Side-chain replacements in a minibinder for an M67 family peptidase

The target is an M67 family peptidase from Myxococcia.

Target sequence: MSSLRPRQVRPSGHTLVLTAPARDAIEWHARQGYPHEVVGILAGAPGRVEVVQPLDNLDAERPGDRYRVDGLALMRAEQALERQGLAIIGYYHSHPDHPAMYSDTDRDLALPNMAYLITAVAGGQPPTIVGHRCWRLAEDRSEMTEDTLVLPDR

Starting binder sequence: MKDFEKRLEIYRKSSKLFLKVADILEKSDDPDHTKLLFLLREFFYNYRELIINLDLEAPRDKIDKLIEIVESIPDSEDNDEIIAILKKLKKVFQ

Predicted starting complex, target first:
Amino acid sequence: MSSLRPRQVRPSGHTLVLTAPARDAIEWHARQGYPHEVVGILAGAPGRVEVVQPLDNLDAERPGDRYRVDGLALMRAEQALERQGLAIIGYYHSHPDHPAMYSDTDRDLALPNMAYLITAVAGGQPPTIVGHRCWRLAEDRSEMTEDTLVLPDR
Amino acid sequence: MKDFEKRLEIYRKSSKLFLKVADILEKSDDPDHTKLLFLLREFFYNYRELIINLDLEAPRDKIDKLIEIVESIPDSEDNDEIIAILKKLKKVFQ
Repeated sequence: MSSLRPRQVRPSGHTLVLTAPARDAIEWHARQGYPHEVVGILAGAPGRVEVVQPLDNLDAERPGDRYRVDGLALMRAEQALERQGLAIIGYYHSHPDHPAMYSDTDRDLALPNMAYLITAVAGGQPPTIVGHRCWRLAEDRSEMTEDTLVLPDR
Repeated sequence: MKDFEKRLEIYRKSSKLFLKVADILEKSDDPDHTKLLFLLREFFYNYRELIINLDLEAPRDKIDKLIEIVESIPDSEDNDEIIAILKKLKKVFQ
């Protein structure tokens, strides 16, 4: 009997629920931004994304490589969401023509206790959503672990 | 890291104070305030990640330089308020 090797990706033990409006908003944003990465905020109740706040990607001329957000705009958006009584659950960004896998940069910049949703989008007419995966920084910060993602039926 | 919650509190307190300064500068017609707002925006790229993950010393030095710039601007009714907020902001990073 052969031994099983450790998996490269470990589950986080957390679940993230996307509501239908939140999923639709994320997918629309990812398609509209193709071939550039898009980015935004996930807000709602703990573990449940009810509202999505798109942000501008300041590095839009470098498609599929990275994203950068104006910190003042981020502060204002988070404050506005919190004033509405929403919790900041995490963030999303898209990967044009790449898997929904976190990068070393994603891990190195991640905050603890936040969901990081990555949406893979492929070229086409119109661009096609390939899938979503949700990541969370491990306690020792050495890797990101994967949340169970609950999506609404289409 | 071990002090994530303390750094998050620093981020939250500092963000509120920076937004007060930004609000004053955005409403001003003074060209010196417009220039100061651009300097403030450049400081904020990846600010949350900087505060949470990396370096608390650089913000204190930057705030000192901002105070010096505002003190060099001729008469403005908002400049005393901006300096007062920047001094509060320095204390957040001590």

All structures and outcomes described here are predictions from a structural model, plausible but untested by experiment.

Round 1 makes the replacements L19P/A22Q/R41L in the binder, and predicted binding is greatly reduced. In the parent sequence, meaning the best design so far, L19 on helix 1 rests against target M75, R76 and Q79. Binder A22 and R41 both touch target L72, and R41, on helix 2, forms a salt bridge with target D70. The variant cannot be placed reliably on the target. Proline may distort helix 1, and leucine cannot keep the salt bridge.

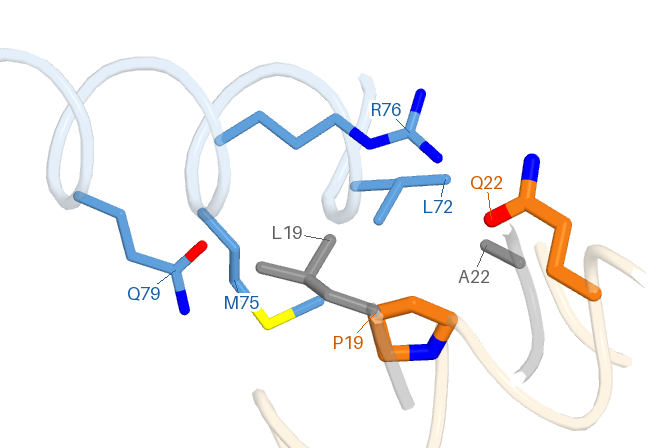
L19P and A22Q near target L72, M75, R76 and Q79, with old side chains in gray, new ones in orange and target residues in blue. Each close-up shows one of several predicted models, with close polar atoms joined by dashes; a bond that most other predictions lack is treated as absent in the text.

Round 2, F4W/K16L/A22N, gives a poorer predicted binder. Along helix 1 of the parent sequence, F4 meets target P112, K16 grazes target Q79, and A22 sits against target L72. The new contacts are uncertain, but tryptophan may be too bulky beside the proline, and polar asparagine is an unlikely partner for leucine.

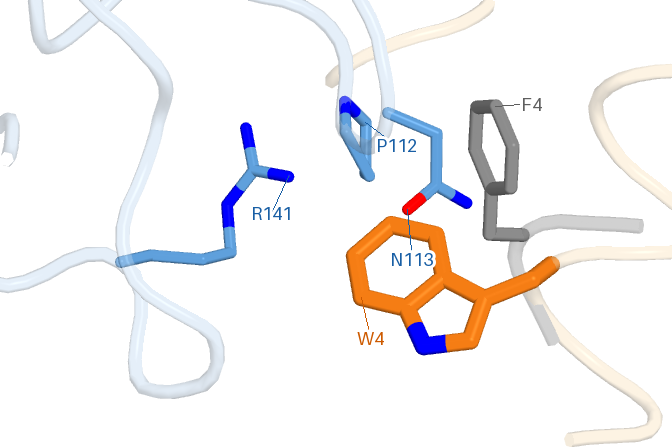
F4W, overlaid on the parent's pose, with target P112, N113 and R141.

In round 3, Y11F/L19V/E26Y is predicted to be strongly deleterious. Binder Y11 lies against target M75 and hydrogen bonds to target E78, while binder E26 pairs with target R76. The replacements remove both the hydroxyl and the negative charge, and shorten the side chain at 19. No dependable pose emerges, and the three effects cannot be separated.

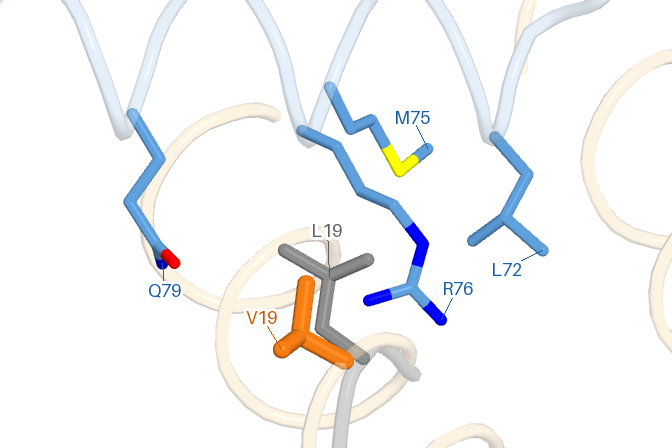
L19V, overlaid on the parent's pose, with target L72, M75, R76 and Q79.

Round 4 tries M1L/S15A, which is predicted to diminish binding. Binder M1 has no lasting contact with the target, and S15 touches target M75. Alanine would ordinarily suit both a helix and a methionine neighbor, so the old contacts do not explain the loss, and the new ones are unresolved.

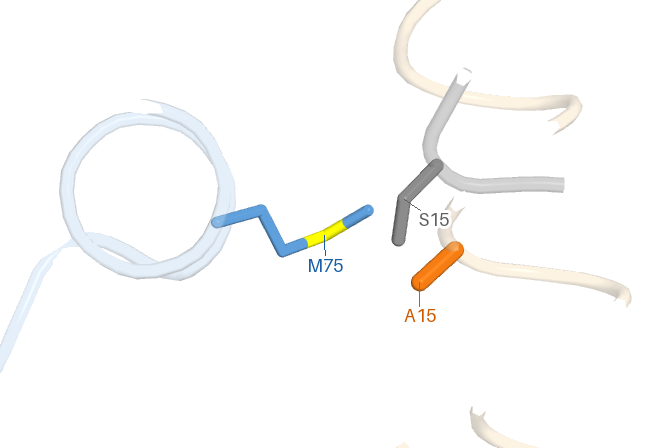
S15A beside target M75.

With S15Y/A22W/N53W in round 5, predicted binding is reduced. The small binder residues S15 and A22 face target M75 and L72 respectively, while N53 on helix 2 only skims target L109, A110 and R141. Large rings might hold the helices away from the target, although the variant's position is too uncertain to show this.

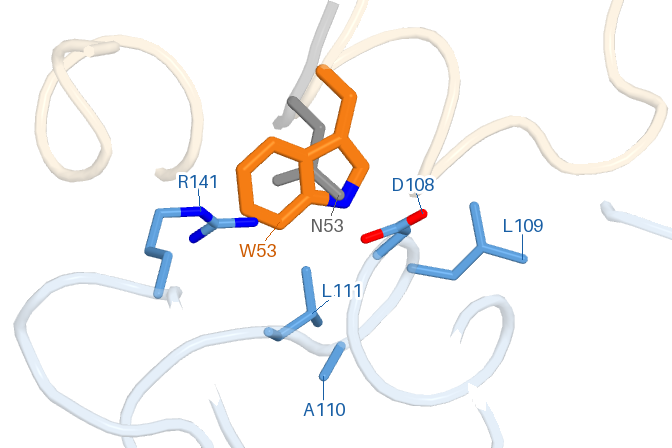
N53W, overlaid on the parent's pose, with target D108, L109, A110, L111 and R141.

Round 6, F4M/E26I, is predicted to impair binding. Methionine substitutes a flexible chain for the ring against target P112, and isoleucine removes the charge that pairs with target R76. The lost salt bridge is a reasonable suspect, but there is no trustworthy pose to check.

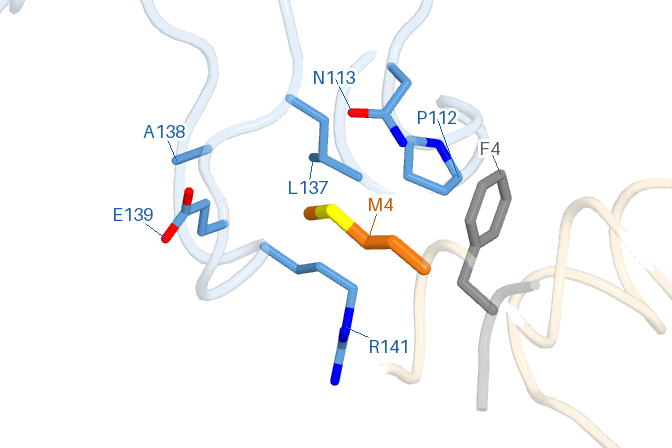
F4M with target P112, N113, E139 and R141.

Round 7 introduces K16R/L19F/E49D and yields a much poorer predicted binder, with no settled placement. Binder K16 and E49 make only glancing contact with target Q79 and L109 respectively, and both replacements preserve charge. Suspicion therefore falls on binder position 19, where a rigid ring may fit badly against target M75, R76 and Q79.

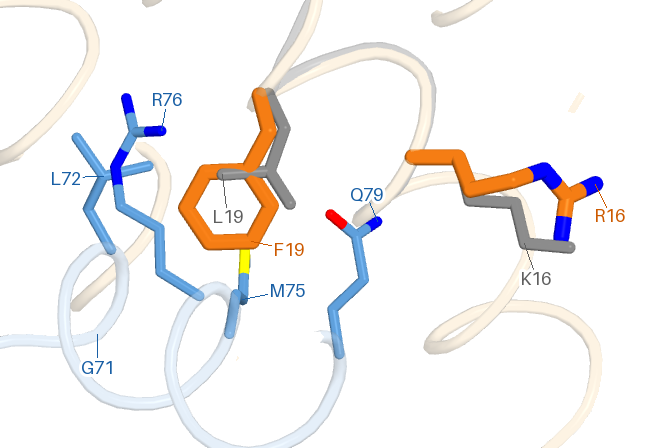
L19F and K16R, overlaid on the parent's pose, with target L72, M75, R76 and Q79.

In round 8, E26W/Y45R is predicted to diminish binding sharply. Binder E26 gives up its pairing with target R76, and Y45 on helix 2, which lies against target R68, becomes an arginine itself. The new arrangement is unclear, but removing an acid and adding a base probably suits these target arginines poorly.

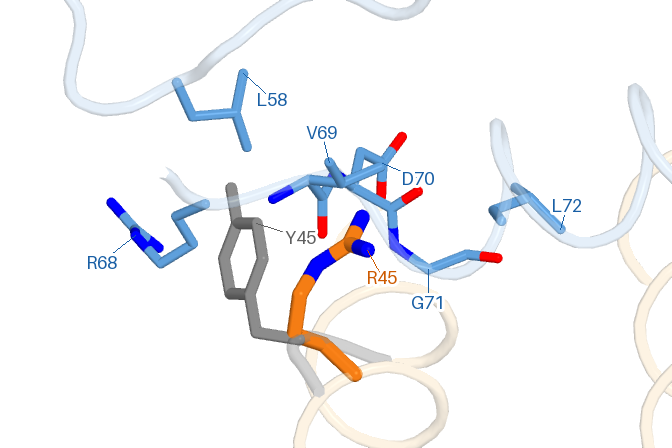
Y45R, overlaid on the parent's pose, with target R68, V69 and D70.

Round 9, S15W/N53Q, is predicted to be deleterious. Glutamine keeps the amide of binder N53 at the fringe of the interface, whereas tryptophan needs far more room than S15 occupies beside target M75. Crowding is plausible, though no reliable pose supports it, and size cannot also account for the loss with alanine in round 4.

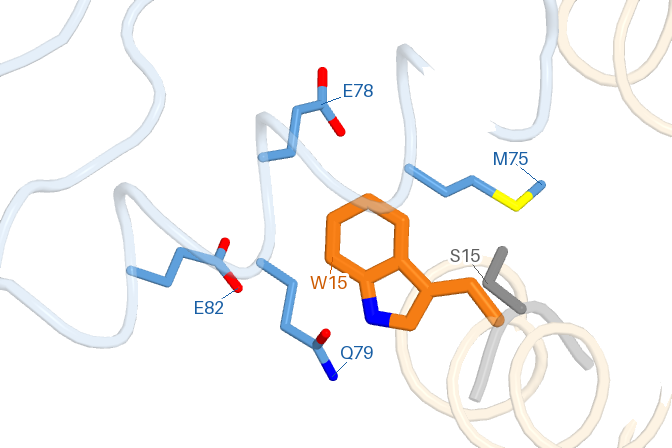
S15W with target M75, E78, Q79 and E82.

Round 10 makes F4A/L19V, and predicted binding is greatly improved. Both smaller side chains keep their predecessors' partners: A4 touches target P112, and V19 meets target M75, R76 and Q79. The backbone of binder S15 also gains a hydrogen bond to target Q79, suggesting that less bulk lets helix 1 settle more snugly. Neither replacement can take the credit alone. L19V also appears in round 3, where its companions may have masked a benefit. This variant becomes the parent sequence.

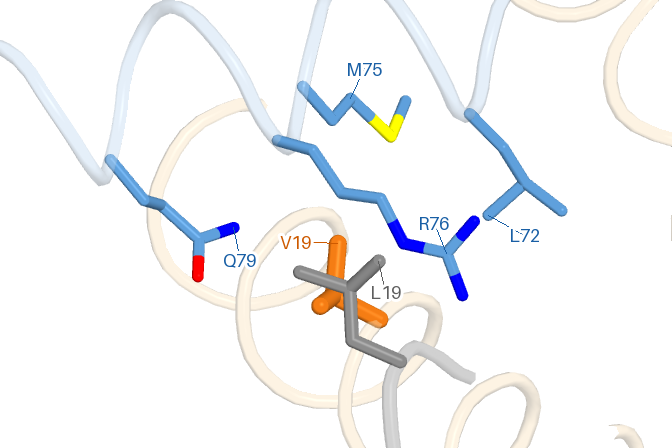
L19V with target L72, M75, R76 and Q79.

In round 11, R7I/F44A/R48K is predicted to boost binding. Binder R7 sits near the similarly charged target R141, whereas I7 makes nonpolar contact with target P112. Binder F44 touches target L72 and M75, and A44 retains only the leucine. Binder R48, which bridges to target E78 in the starting design, merely brushes target L109 in the parent sequence, while K48 lies against target L111.

Elsewhere, binder F18, E49 and I52 gain contacts with target M75, L109 and L111 respectively. Relief of charge repulsion and a closer fit of helix 2 may both contribute. All three replacements are carried into the parent sequence.

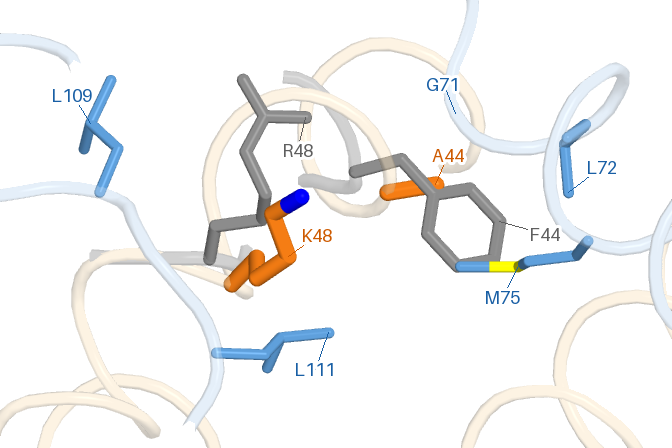
R48K and F44A with target L72, M75, L109 and L111.

Round 12, R41E/P59I, produces a poorer predicted binder. Binder E41 still touches target L72, but the salt bridge from R41 to target D70 is gone. Binder position 59, on helix 3, has no stable target contact either way. The charge reversal is the likelier cause, and a new contact between binder F18 and target L72 apparently fails to compensate.

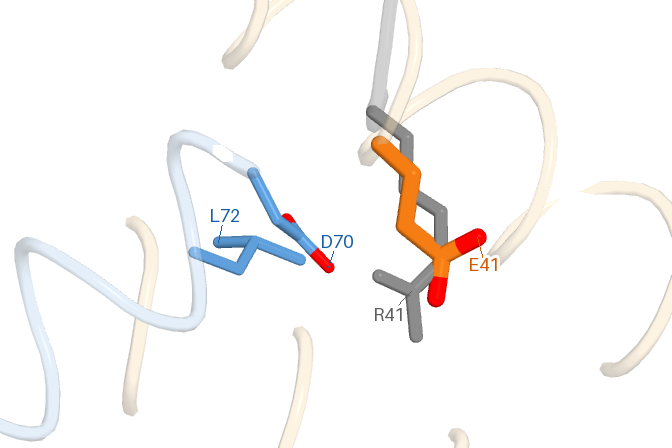
R41E with target D70 and L72.

Round 13 tries E71K/Q94N, and predicted binding is essentially unchanged. Binder positions 71, on helix 3, and 94, at the chain's end, do not engage the target before or after, which probably explains why even a charge reversal is tolerated. The parent sequence stays as it is.

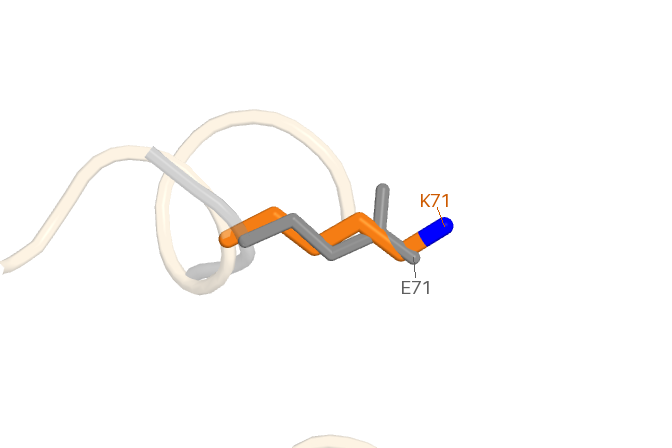
E71K, with no target residue near enough to draw.

In round 14, A4L/L8R/R12V is predicted to impair binding severely. Binder L4 keeps the contact of A4 with target P112 and also reaches target E139 and R141. However, binder L8 fits against target P112 and N113, while R8 only grazes target P112 and M114. Binder V12 loses the salt bridge that R12 makes with target E82. These losses may outweigh the added contacts, or the extra bulk at position 4 may itself be unwelcome.

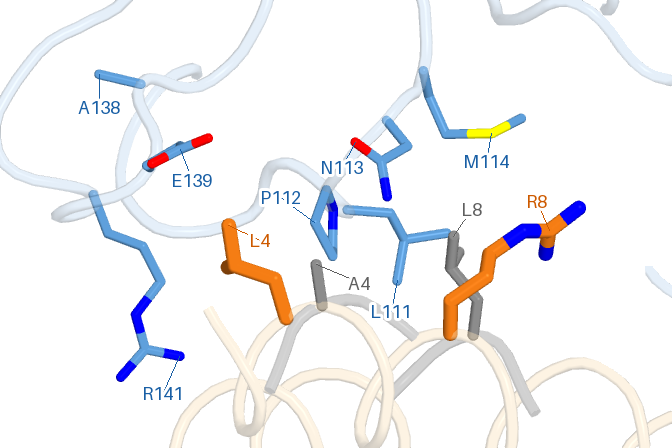
A4L and L8R with target P112, N113, M114, E139 and R141.

Round 15, K2F/E26Y/Y45R, is predicted to be highly deleterious. Binder K2 has no persistent target partner, but the other replacements remove the acid paired with target R76 and put a positive charge where tyrosine meets target R68. The variant has no convincing pose, though the resemblance to round 8 suggests the same electrostatic mismatch.

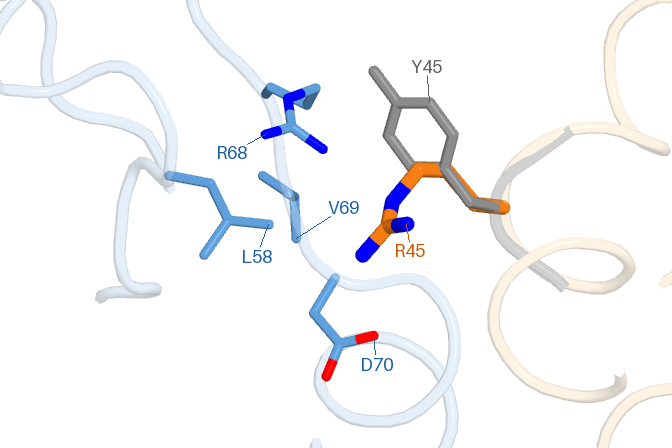
Y45R, overlaid on the parent's pose, with target L58, R68, V69 and D70.

With R41E/I52G in round 16, predicted binding is reduced. Binder E41 still touches target L72, but now puts a negative charge near target D70 in place of a salt bridge. Binder G52 makes a backbone hydrogen bond to target R141 while giving up the hydrophobic contacts of I52 with target L109 and L111. Binder F18 again gains contact with target L72. Repulsion, lost packing and glycine's tendency to loosen a helix could all play a part.

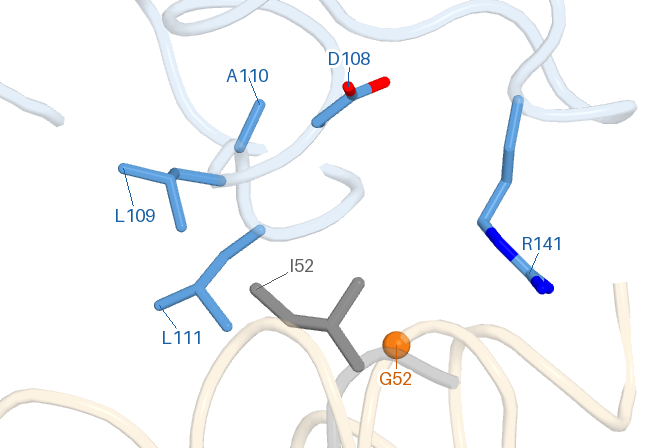
I52G with target D108, L109, A110, L111 and R141.

The best design overall comes from round 11. It carries F4A/R7I/L19V/F44A/R48K and is a far better predicted binder than the starting design.

Final binder sequence: MKDAEKILEIYRKSSKLFVKVADILEKSDDPDHTKLLFLLREFAYNYKELIINLDLEAPRDKIDKLIEIVESIPDSEDNDEIIAILKKLKKVFQ

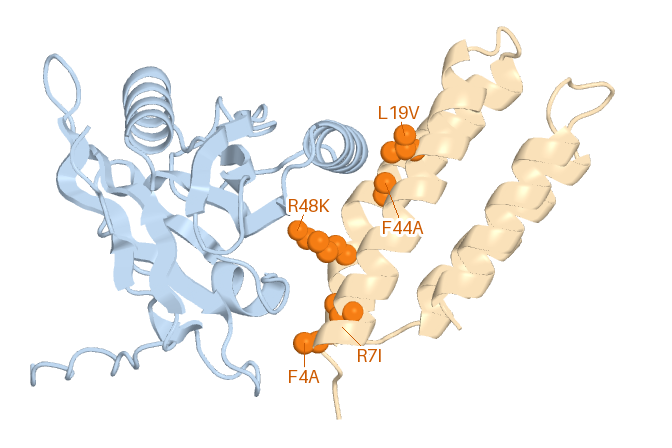
The whole final complex, with the target in pale blue, the binder in pale orange and side chains that differ from the start as orange spheres.

The predictions favor a binder that covers two target patches with a largely nonpolar face on helices 1 and 2. At the target helix bearing L72 and M75, they favor compact side chains at binder positions 15, 19, 22 and 44, alongside the aromatic Y11, F18 and Y47. At the target stretch from L109 to N113, they favor a small residue at binder position 4, aliphatic residues at 7, 8 and 52, and the chains of K48 and E49. Around these patches, binder R12 pairs with target E82, D23 and E26 with target R76, and R41 with target D70. Binder Y11 hydrogen bonds to target E78, and Y45 lies against target R68.

The predictions disfavor added bulk at binder positions 4, 15, 19 and 22, proline or glycine in the contacting helices, arginine at 7, 8 or 45, an acid at 41, and loss of the charges at 12 or 26. Because every round changes several residues together, each of these preferences remains an inference.